Antibody Fv mutations against a Xenorhabdus carrier domain-containing protein

The target is a carrier domain-containing protein from Xenorhabdus: MTDPELKNWLIDYLTPYFQRHDIPIGVHVSFDSLGLDSSSRVTLIAQLEKVLQKKLDPILGYEYPTIQSLTEYILQSEQTS

The starting Fv, with VH and VL each numbered sequentially: VH: QVQLQESGPGLVKPSETLSLTCTVSGFSLDPNFNHWVRQAPGKGLEWLGVINDVGLAAYNTPFTSRLTISVDTSKNQFSLKLSSVTAADTAVYYCARRDVRQDMHWGQGTLVTVSS VL: EIVLTQSPDFQSVTPKEKVTITCRASQSVDDYLHWYQQKPDQSPKLLIKHASELASGIPSRFSGSGSGTDFTLTINSLEAEDAATYYCQQIGSRTQTFGQGTKLEIK

Predicted structure:
């Protein structure tokens, strides 16, 4: 999955949160500002597991709490380092 | 192959509720985003709203008081209800689904006429 | 609300010409802009994702460019089948909006 594809999936998924909080869409907006609670972040990661077809630690929704940071982590983790 | 089909009444009386269902075939296990878009005769496209497979929805601002979008993943369906319709709501209504590759799959559209 | 203004509203074009359609956003939408083609009595069809990425199955004569507020759809060497109405769509705000459309006719 490419960087633009992952970012756009996350934008699509989070659009209801952006709308609910009257915040312009942005990849640097924190999930805290979007009002995601613990269950919402777990749900986000679970949906992302289906998209990526791999297991993800639910803590990622807290450690990388923006579209940009979460995307960077996922793409870095696919490197052969 | 994902296919979408709109269904519902083609004629609705003023002040009543317009109700449409989109049935999706060619099921995918991937998370998807389900849209409603309309087009008044001779006019451009107007986005109404979106709902994902977990029931999170967003609506175009003019419609927030009259529009409800819902999803039934067990039937591969999502629905639109637009209350208190007027002649201004006469349009072709499209359902559409954005996949994980960000491609957009459209239904063929259904004309809904609001008239007494 | 972000308003998208397309230019021109209408253009009559000769086959094999290069055609340029513009879309201007009232506020920045970064690169969160899509282009659609709609032929008469048909559903819209996605052409360009994210300002510049070609959608699946779209011929390479279509291209997109721009970011922020000014965007361009280009058709290199127009073909007769490209006669249609073209719409830009932004997803860079909390609601999504379409431009008013640009109608291309062959001649």
């Amino acid at each position: 999955m490419t960087d633009p594809e992952l970012k756009n999936w996350l934008i699509d998924y989070l659009t209801p949160y952006f709308q609910r909080h009257d915040i312009p869409i942005g990849v640097h907006v924190s999930f805290d500002s979007l009002g995601l609670d613990s269950s919402s972040r777990v749900t986000l990661i679970a949906q992302l597991e289906k998209v990526l077809q791999k297991k993800l630690d639910p803590i990622l929704g807290y450690e990388y709490p923006t579209i940009q940071s979460l995307t960077e982590y996922i793409l870095q983790s696919e490197q052969t380092s | 192959q994902v296919q979408l089909q709109e269904s519902g009444p083609g004629l609705v009386k003023p002040s009543e509720t317009l109700s449409l269902t989109c049935t999706v075939s060619g099921f995918s296990l991937d998370p998807n985003f389900n849209h409603w878009v309309r087009q008044a005769p001779g006019k451009g496209l107007e986005w109404l709203g979106v709902i994902n497979d977990v029931g999170l929805a967003a609506y175009n601002t003019p419609f927030t008081s009259r529009l409800t979008i819902s999803v039934d993943t067990s039937k591969n369906q999502f629905s639109l209800k637009l209350s208190s319709v007027t002649a201004a709501d006469t349009a072709v209504y499209y359902c559409a689904r954005r996949d994980v590759r960000q491609d957009m799959h459209w239904g063929q559209g259904t004309l809904v006429t609001v008239s007494s | 609300e972000i308003v998208l203004t397309q230019s021109p509203d209408f253009q009559s074009v000769t086959p094999k010409e290069k055609v340029t359609i513009t879309c201007r956003a009232s506020q920045s939408v970064d690169d969160y802009l899509h282009w659609y083609q709609q032929k008469p009595d048909q559903s819209p069809k996605l052409l360009i994702k994210h300002a510049s990425e070609l959608a699946s199955g779209i011929p390479s004569r279509f291209s997109g460019s721009g970011s922020g507020t000014d965007f361009t759809l280009t058709i290199n060497s127009l073909e007769a089948e490209d006669a249609a109405t073209y719409y830009c769509q932004q997803i860079g705000s909390r609601t999504q909006t379409f431009g008013q459309g640009t109608k291309l006719e062959i001649k």

All structures and binding outcomes here are computed, not measured.

1. The first candidate is VH L56H, in CDR-H2, where the leucine rests against target Tyr13, Pro16 and Tyr17. As a result of the mutation, predicted affinity decreases, and the starting design remains the baseline. The variant cannot be placed on the target reliably, so its contacts are unknown. A polar imidazole is probably a poor substitute for leucine on this patch of rings.

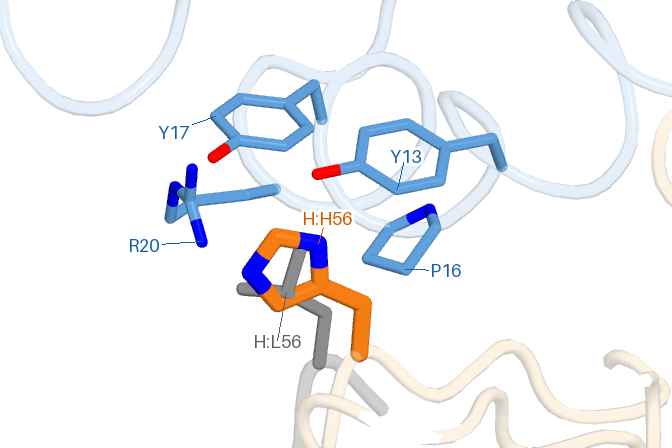
VH L56H, with the old side chain in gray, the new one in orange, and target Tyr13, Pro16, Tyr17 and Arg20 in blue. Each close-up shows one of several predicted models, with close polar atoms joined by dashes; a bond that most other predictions lack is treated as absent in the text.

2. VH N52S + A57P changes two CDR-H2 residues: Asn52 grazes target Tyr13, and Ala57 grazes target Pro16 and Gln19. The computed verdict is a loss, and the pair is dropped. No dependable bound structure emerges. Proline may strain the backbone, or serine may support the loop less well, but the effects cannot be separated.

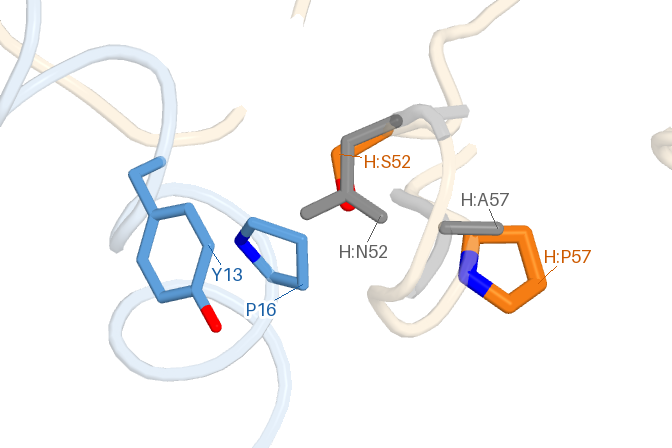
VH N52S + A57P, shown with target Tyr13 and Pro16.

3. VL G92D replaces a CDR-L3 glycine that only brushes target Ile25. The variant's predicted affinity, set against the baseline, comes out ahead, and the mutation is carried forward. Asp92 is just as marginal a contact for Ile25, but elsewhere VL Glu53 no longer sits near the like-charged target Glu5. Relief of that repulsion may contribute, as might a charge interaction between Asp92 and nearby VL Arg94.

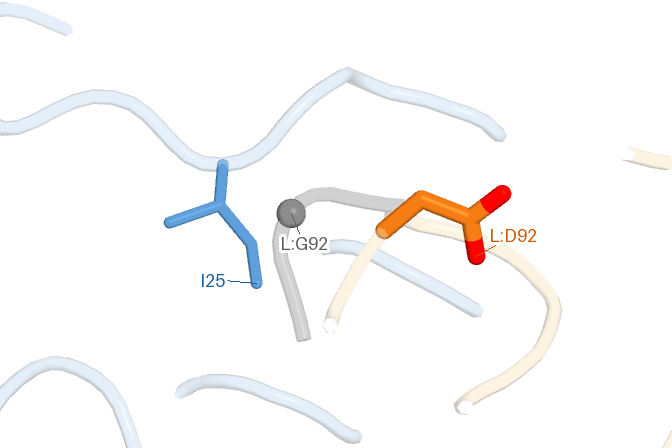
VL G92D, shown with target Ile25.

4. VH F33A removes a CDR-H1 ring that lies against target Trp9, Asp12 and Tyr13. From what the model says, this likely diminishes binding, so Phe33 stays. The variant's binding geometry is uncertain, but a methyl group presumably cannot fill the space a phenyl ring occupies beside those target aromatics.

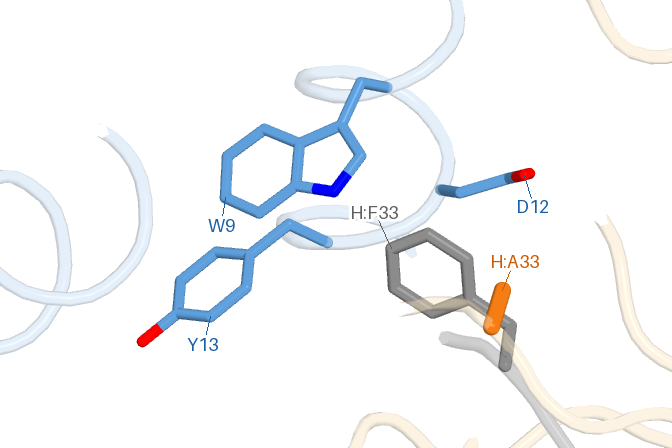
VH F33A, shown with target Trp9, Asp12 and Tyr13.

5. VL Y32F takes the hydroxyl off a CDR-L1 tyrosine that contacts target Ile11 and Ile25. Looking at this mutation, the predicted binding verdict is unfavorable, and Tyr32 is retained. There is no trustworthy complex to inspect, and the baseline contacts do not explain the loss, since phenylalanine ought to suit isoleucine neighbors too.

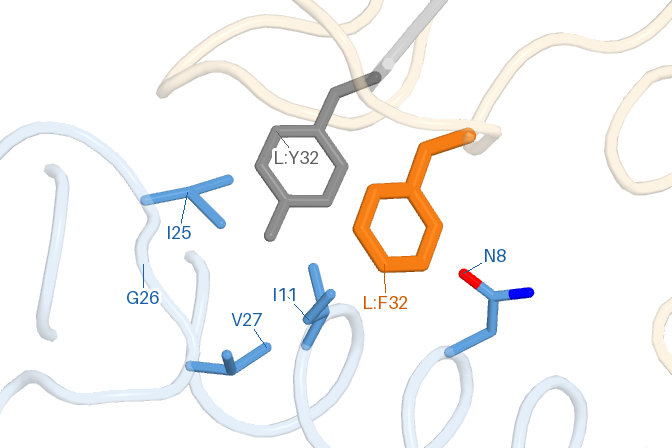
VL Y32F, shown with target Asn8, Ile11, Ile25, Gly26 and Val27.

6. VH A57W + A58S alters adjacent CDR-H2 alanines. Ala57 hardly reaches target Pro16, whereas Ala58 sits snugly against target Pro16 and Gln19. As a result of the pair, modelled affinity decreases sharply, and neither is kept. No convincing bound arrangement is found. The bulk of tryptophan, a hydroxyl in a close-fitting spot, or both could be responsible.

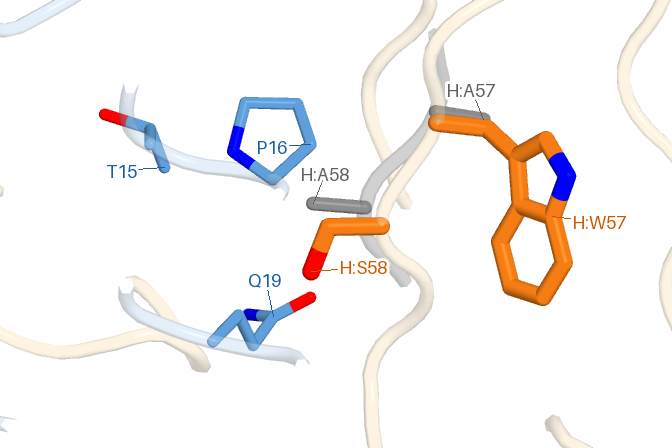
VH A57W + A58S, shown with target Thr15, Pro16 and Gln19.

7. VH V54Y enlarges a CDR-H2 valine nestled among target Tyr13, Thr43 and Gln47. The computed verdict is a large loss, so Val54 stays. The tyrosine's position cannot be trusted, but a reasonable inference is that this site fits a compact hydrophobic group and lacks room for a phenol ring.

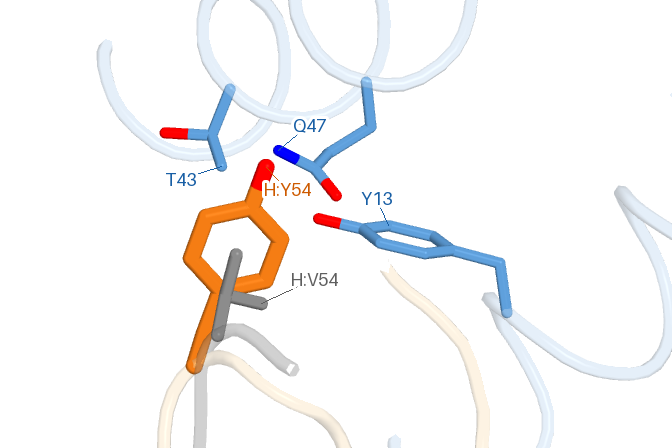
VH V54Y, shown with target Tyr13, Thr43 and Gln47.

8. VH F33K puts a positive charge in place of the ring that meets target Trp9, Asp12 and Tyr13. Set against the baseline, predicted affinity comes out far behind, and the mutation is rejected. The model offers no reliable complex. Lysine could in principle pair with target Asp12, but this result and the alanine one both suggest that the site depends on broad nonpolar contact.

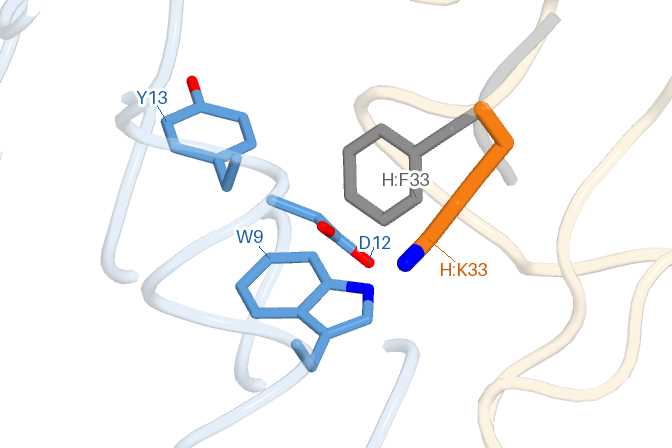
VH F33K, shown with target Trp9, Asp12 and Tyr13.

9. VL R94A truncates a CDR-L3 arginine that lies against target Asp22, forms a salt bridge with it, and makes a backbone hydrogen bond with target Gln19. According to the model, this likely enhances binding, and the candidate becomes the baseline. Ala94 only skims target Thr15, Gln19 and Ile25, while VH Ala58 gains contact with target Thr15 and VL Tyr32 with target Asn8. Removing the long side chain may let the Fv settle in a way that outweighs the lost salt bridge.

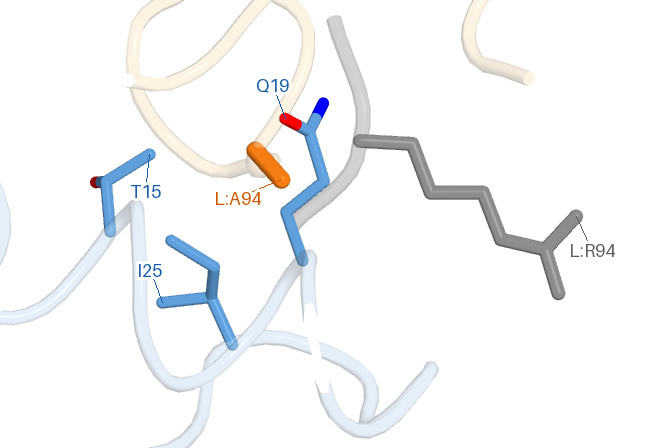
VL R94A, shown with target Thr15, Gln19 and Ile25.

10. VL D92G restores the original glycine in place of an aspartate that makes only glancing contact with target Ile25. Here the predicted binding verdict is strongly favorable, so the baseline now differs from the start by VL R94A alone. Gly92 also scarcely meets Ile25, but VH Val100 gains contact with target Trp9, and VH Ala58 trades target Thr15 for Gln19. Aspartate was favored while VL Arg94 was present, so the preference appears to depend on context. With that positive neighbor gone, glycine's flexibility may be worth more than the charge.

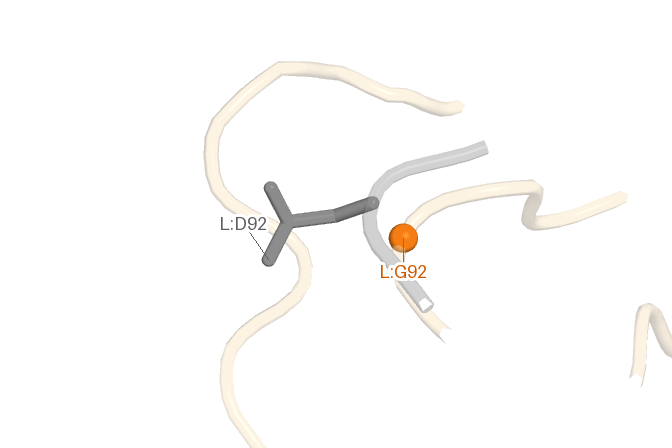
VL D92G, with no target residue near enough to be drawn.

11. VH L56I swaps the leucine, now resting on target Pro16 and Tyr17, for its isomer. As a result, expected affinity decreases steeply, and Leu56 stays. Isoleucine touches the same residues, so the contacts do not account for the drop. Branching nearer the backbone may spoil the fit, which, alongside the histidine result, suggests that shape matters as well as hydrophobicity.

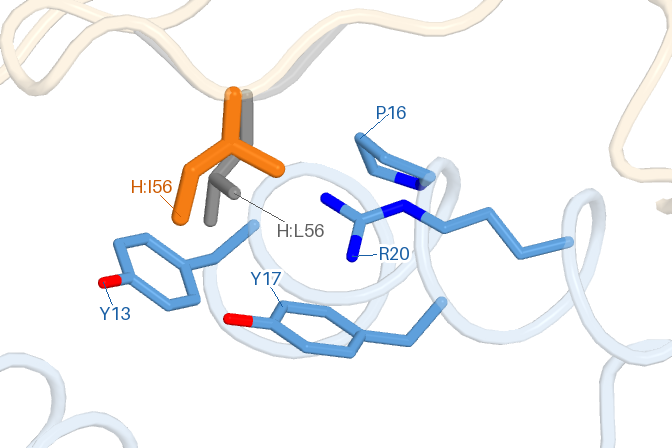
VH L56I, shown with target Tyr13, Pro16, Tyr17 and Arg20.

12. VH N52V makes a hydrophobic residue of the asparagine at the fringe of target Tyr13. The modelled verdict is a loss, leaving the baseline unchanged. Val52 presses against target Tyr13 and Pro16, VH Asp53 gains packing and a hydrogen bond with Tyr13, and VL Thr95 hydrogen-bonds to target Gln19. However, VH Val54 loses target Tyr13 and Gln47, and VH Val100 loses target Trp9. The new contacts seem to displace more valuable ones.

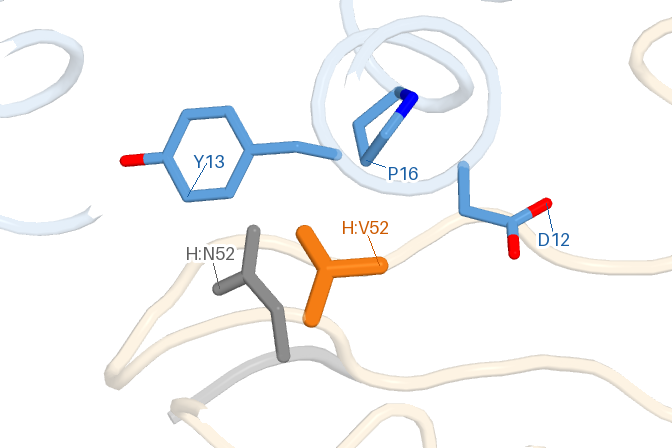
VH N52V, shown with target Asp12, Tyr13 and Pro16.

13. VL H50Q + I91Y spans two loops. His50 in CDR-L2 lies against target Asn8 and hydrogen-bonds to it, while Ile91 in CDR-L3 just reaches target Asp12 and Ile25. Against the baseline, predicted affinity comes out ahead, and both mutations are carried forward. Gln50 keeps the hydrogen bond without the packing, and Tyr91 hydrogen-bonds to Asn8 while lying against it and target Ile11. VL Tyr32 also gains contact with target Ile25, and VL Thr95 a hydrogen bond to target Gln19. Fuller engagement of Asn8 is a plausible reason, though neither mutation is tested alone.

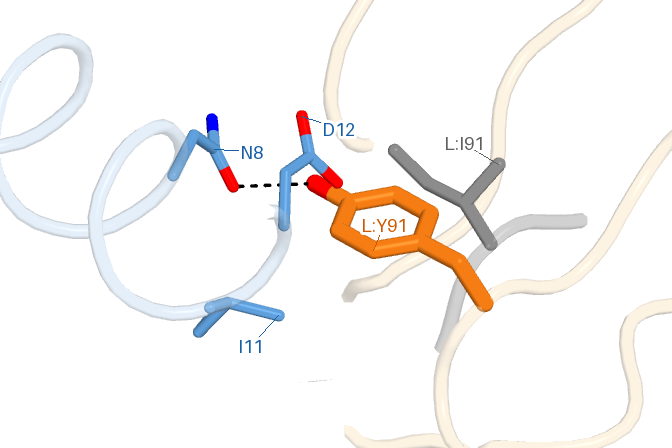
VL I91Y, shown with target Asn8, Ile11 and Asp12.

14. VH P31L replaces a CDR-H1 proline that fits against target Trp9, Gln47, Lys50 and Val51 and has a backbone hydrogen bond with Trp9. Going by the model, this likely diminishes binding, so Pro31 stays. Leucine keeps those packing partners but loses the hydrogen bond. Proline's rigidity probably holds the backbone where that bond can form.

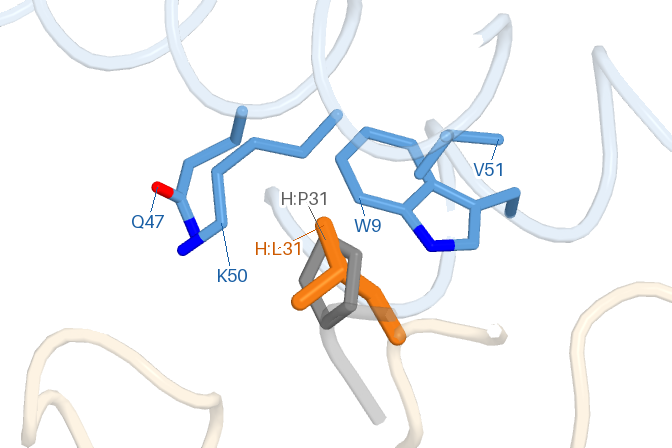
VH P31L, shown with target Trp9, Gln47, Lys50 and Val51.

15. VH A58L adds bulk to the alanine that abuts target Pro16 and Gln19. For this mutation the predicted binding verdict is strongly unfavorable, and it is discarded. The model settles on no credible binding mode. Most likely the loop runs so close to the target here that little more than a methyl group fits.

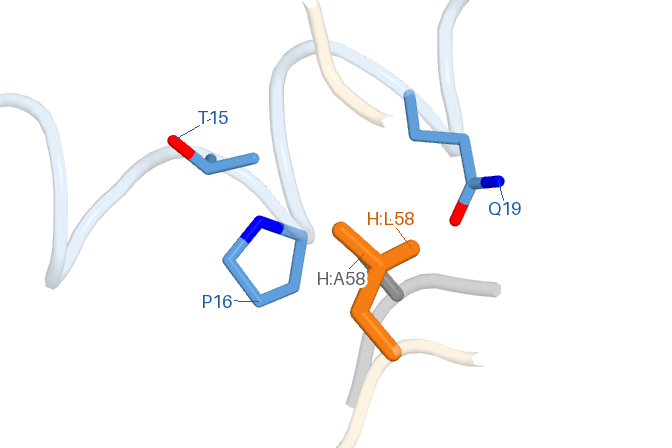
VH A58L, shown with target Thr15, Pro16 and Gln19.

16. VH Y59W changes a CDR-H2 tyrosine whose link to the target is a backbone hydrogen bond with Gln19. With this mutation, computed affinity roughly holds, and the baseline keeps Tyr59. Tryptophan preserves the bond, which presumably depends little on which aromatic side chain is attached.

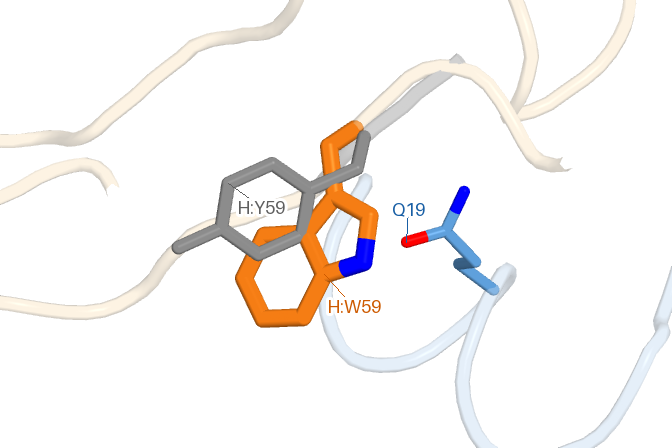
VH Y59W, shown with target Gln19.

17. VH A57L enlarges the alanine that lightly touches target Pro16 and Gln19. The predicted verdict is about neutral, so Ala57 stays. Leucine makes the same faint contacts, suggesting that this side chain points mostly away from the target, unlike that of VH Ala58 next door.

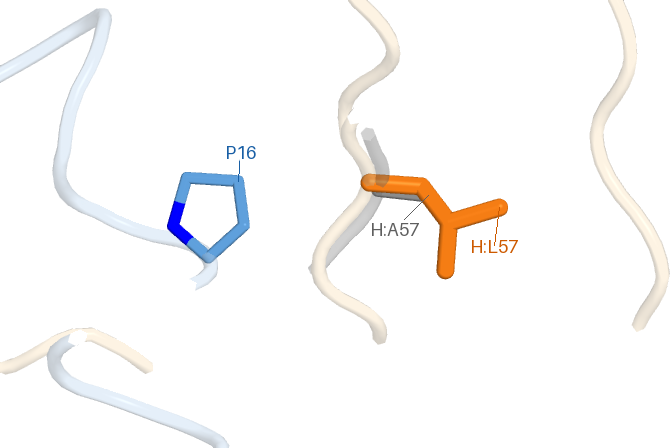
VH A57L, shown with target Pro16.

The best design overall is candidate 13, which carries VL H50Q + I91Y + R94A with an unchanged VH and is predicted to bind far better than the start, with a confidently modelled interface: VH: QVQLQESGPGLVKPSETLSLTCTVSGFSLDPNFNHWVRQAPGKGLEWLGVINDVGLAAYNTPFTSRLTISVDTSKNQFSLKLSSVTAADTAVYYCARRDVRQDMHWGQGTLVTVSS VL: EIVLTQSPDFQSVTPKEKVTITCRASQSVDDYLHWYQQKPDQSPKLLIKQASELASGIPSRFSGSGSGTDFTLTINSLEAEDAATYYCQQYGSATQTFGQGTKLEIK

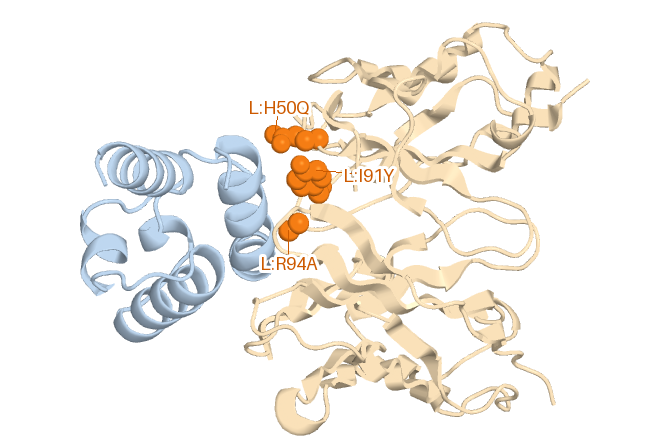
The whole final complex, with the target in pale blue, the Fv in pale orange and the side chains that differ from the start as orange spheres.

On the VH side, the predictions favor closely fitted nonpolar side chains. That means a rigid Pro31 and an aromatic Phe33 around target Trp9, a compact Val54 among target Tyr13, Thr43 and Gln47, Leu56 on target Pro16 and Tyr17, and a small Ala58 against target Pro16 and Gln19. VH 57 tolerates leucine and VH 59 tryptophan, without predicted benefit. In the final model, VH Val100 also meets target Trp9 and Val51, and VH Arg101 forms a salt bridge with target Glu5, though neither position is varied.

On the VL side, they favor Gln50 and Tyr91 together as hydrogen-bond partners for target Asn8, Tyr32 with its hydroxyl intact beside target Ile11 and Ile25, and small residues in CDR-L3, namely Ala94 combined with Gly92.

The predictions argue against added bulk at VH 54 or 58, alanine or lysine in place of VH Phe33, leucine at VH 31, valine at VH 52, and histidine or even isoleucine at VH 56. They also favor judging each mutation by the whole interface, since a salt bridge can be dispensable, new contacts can come at the expense of others, and the preferred residue can change when a neighbor does.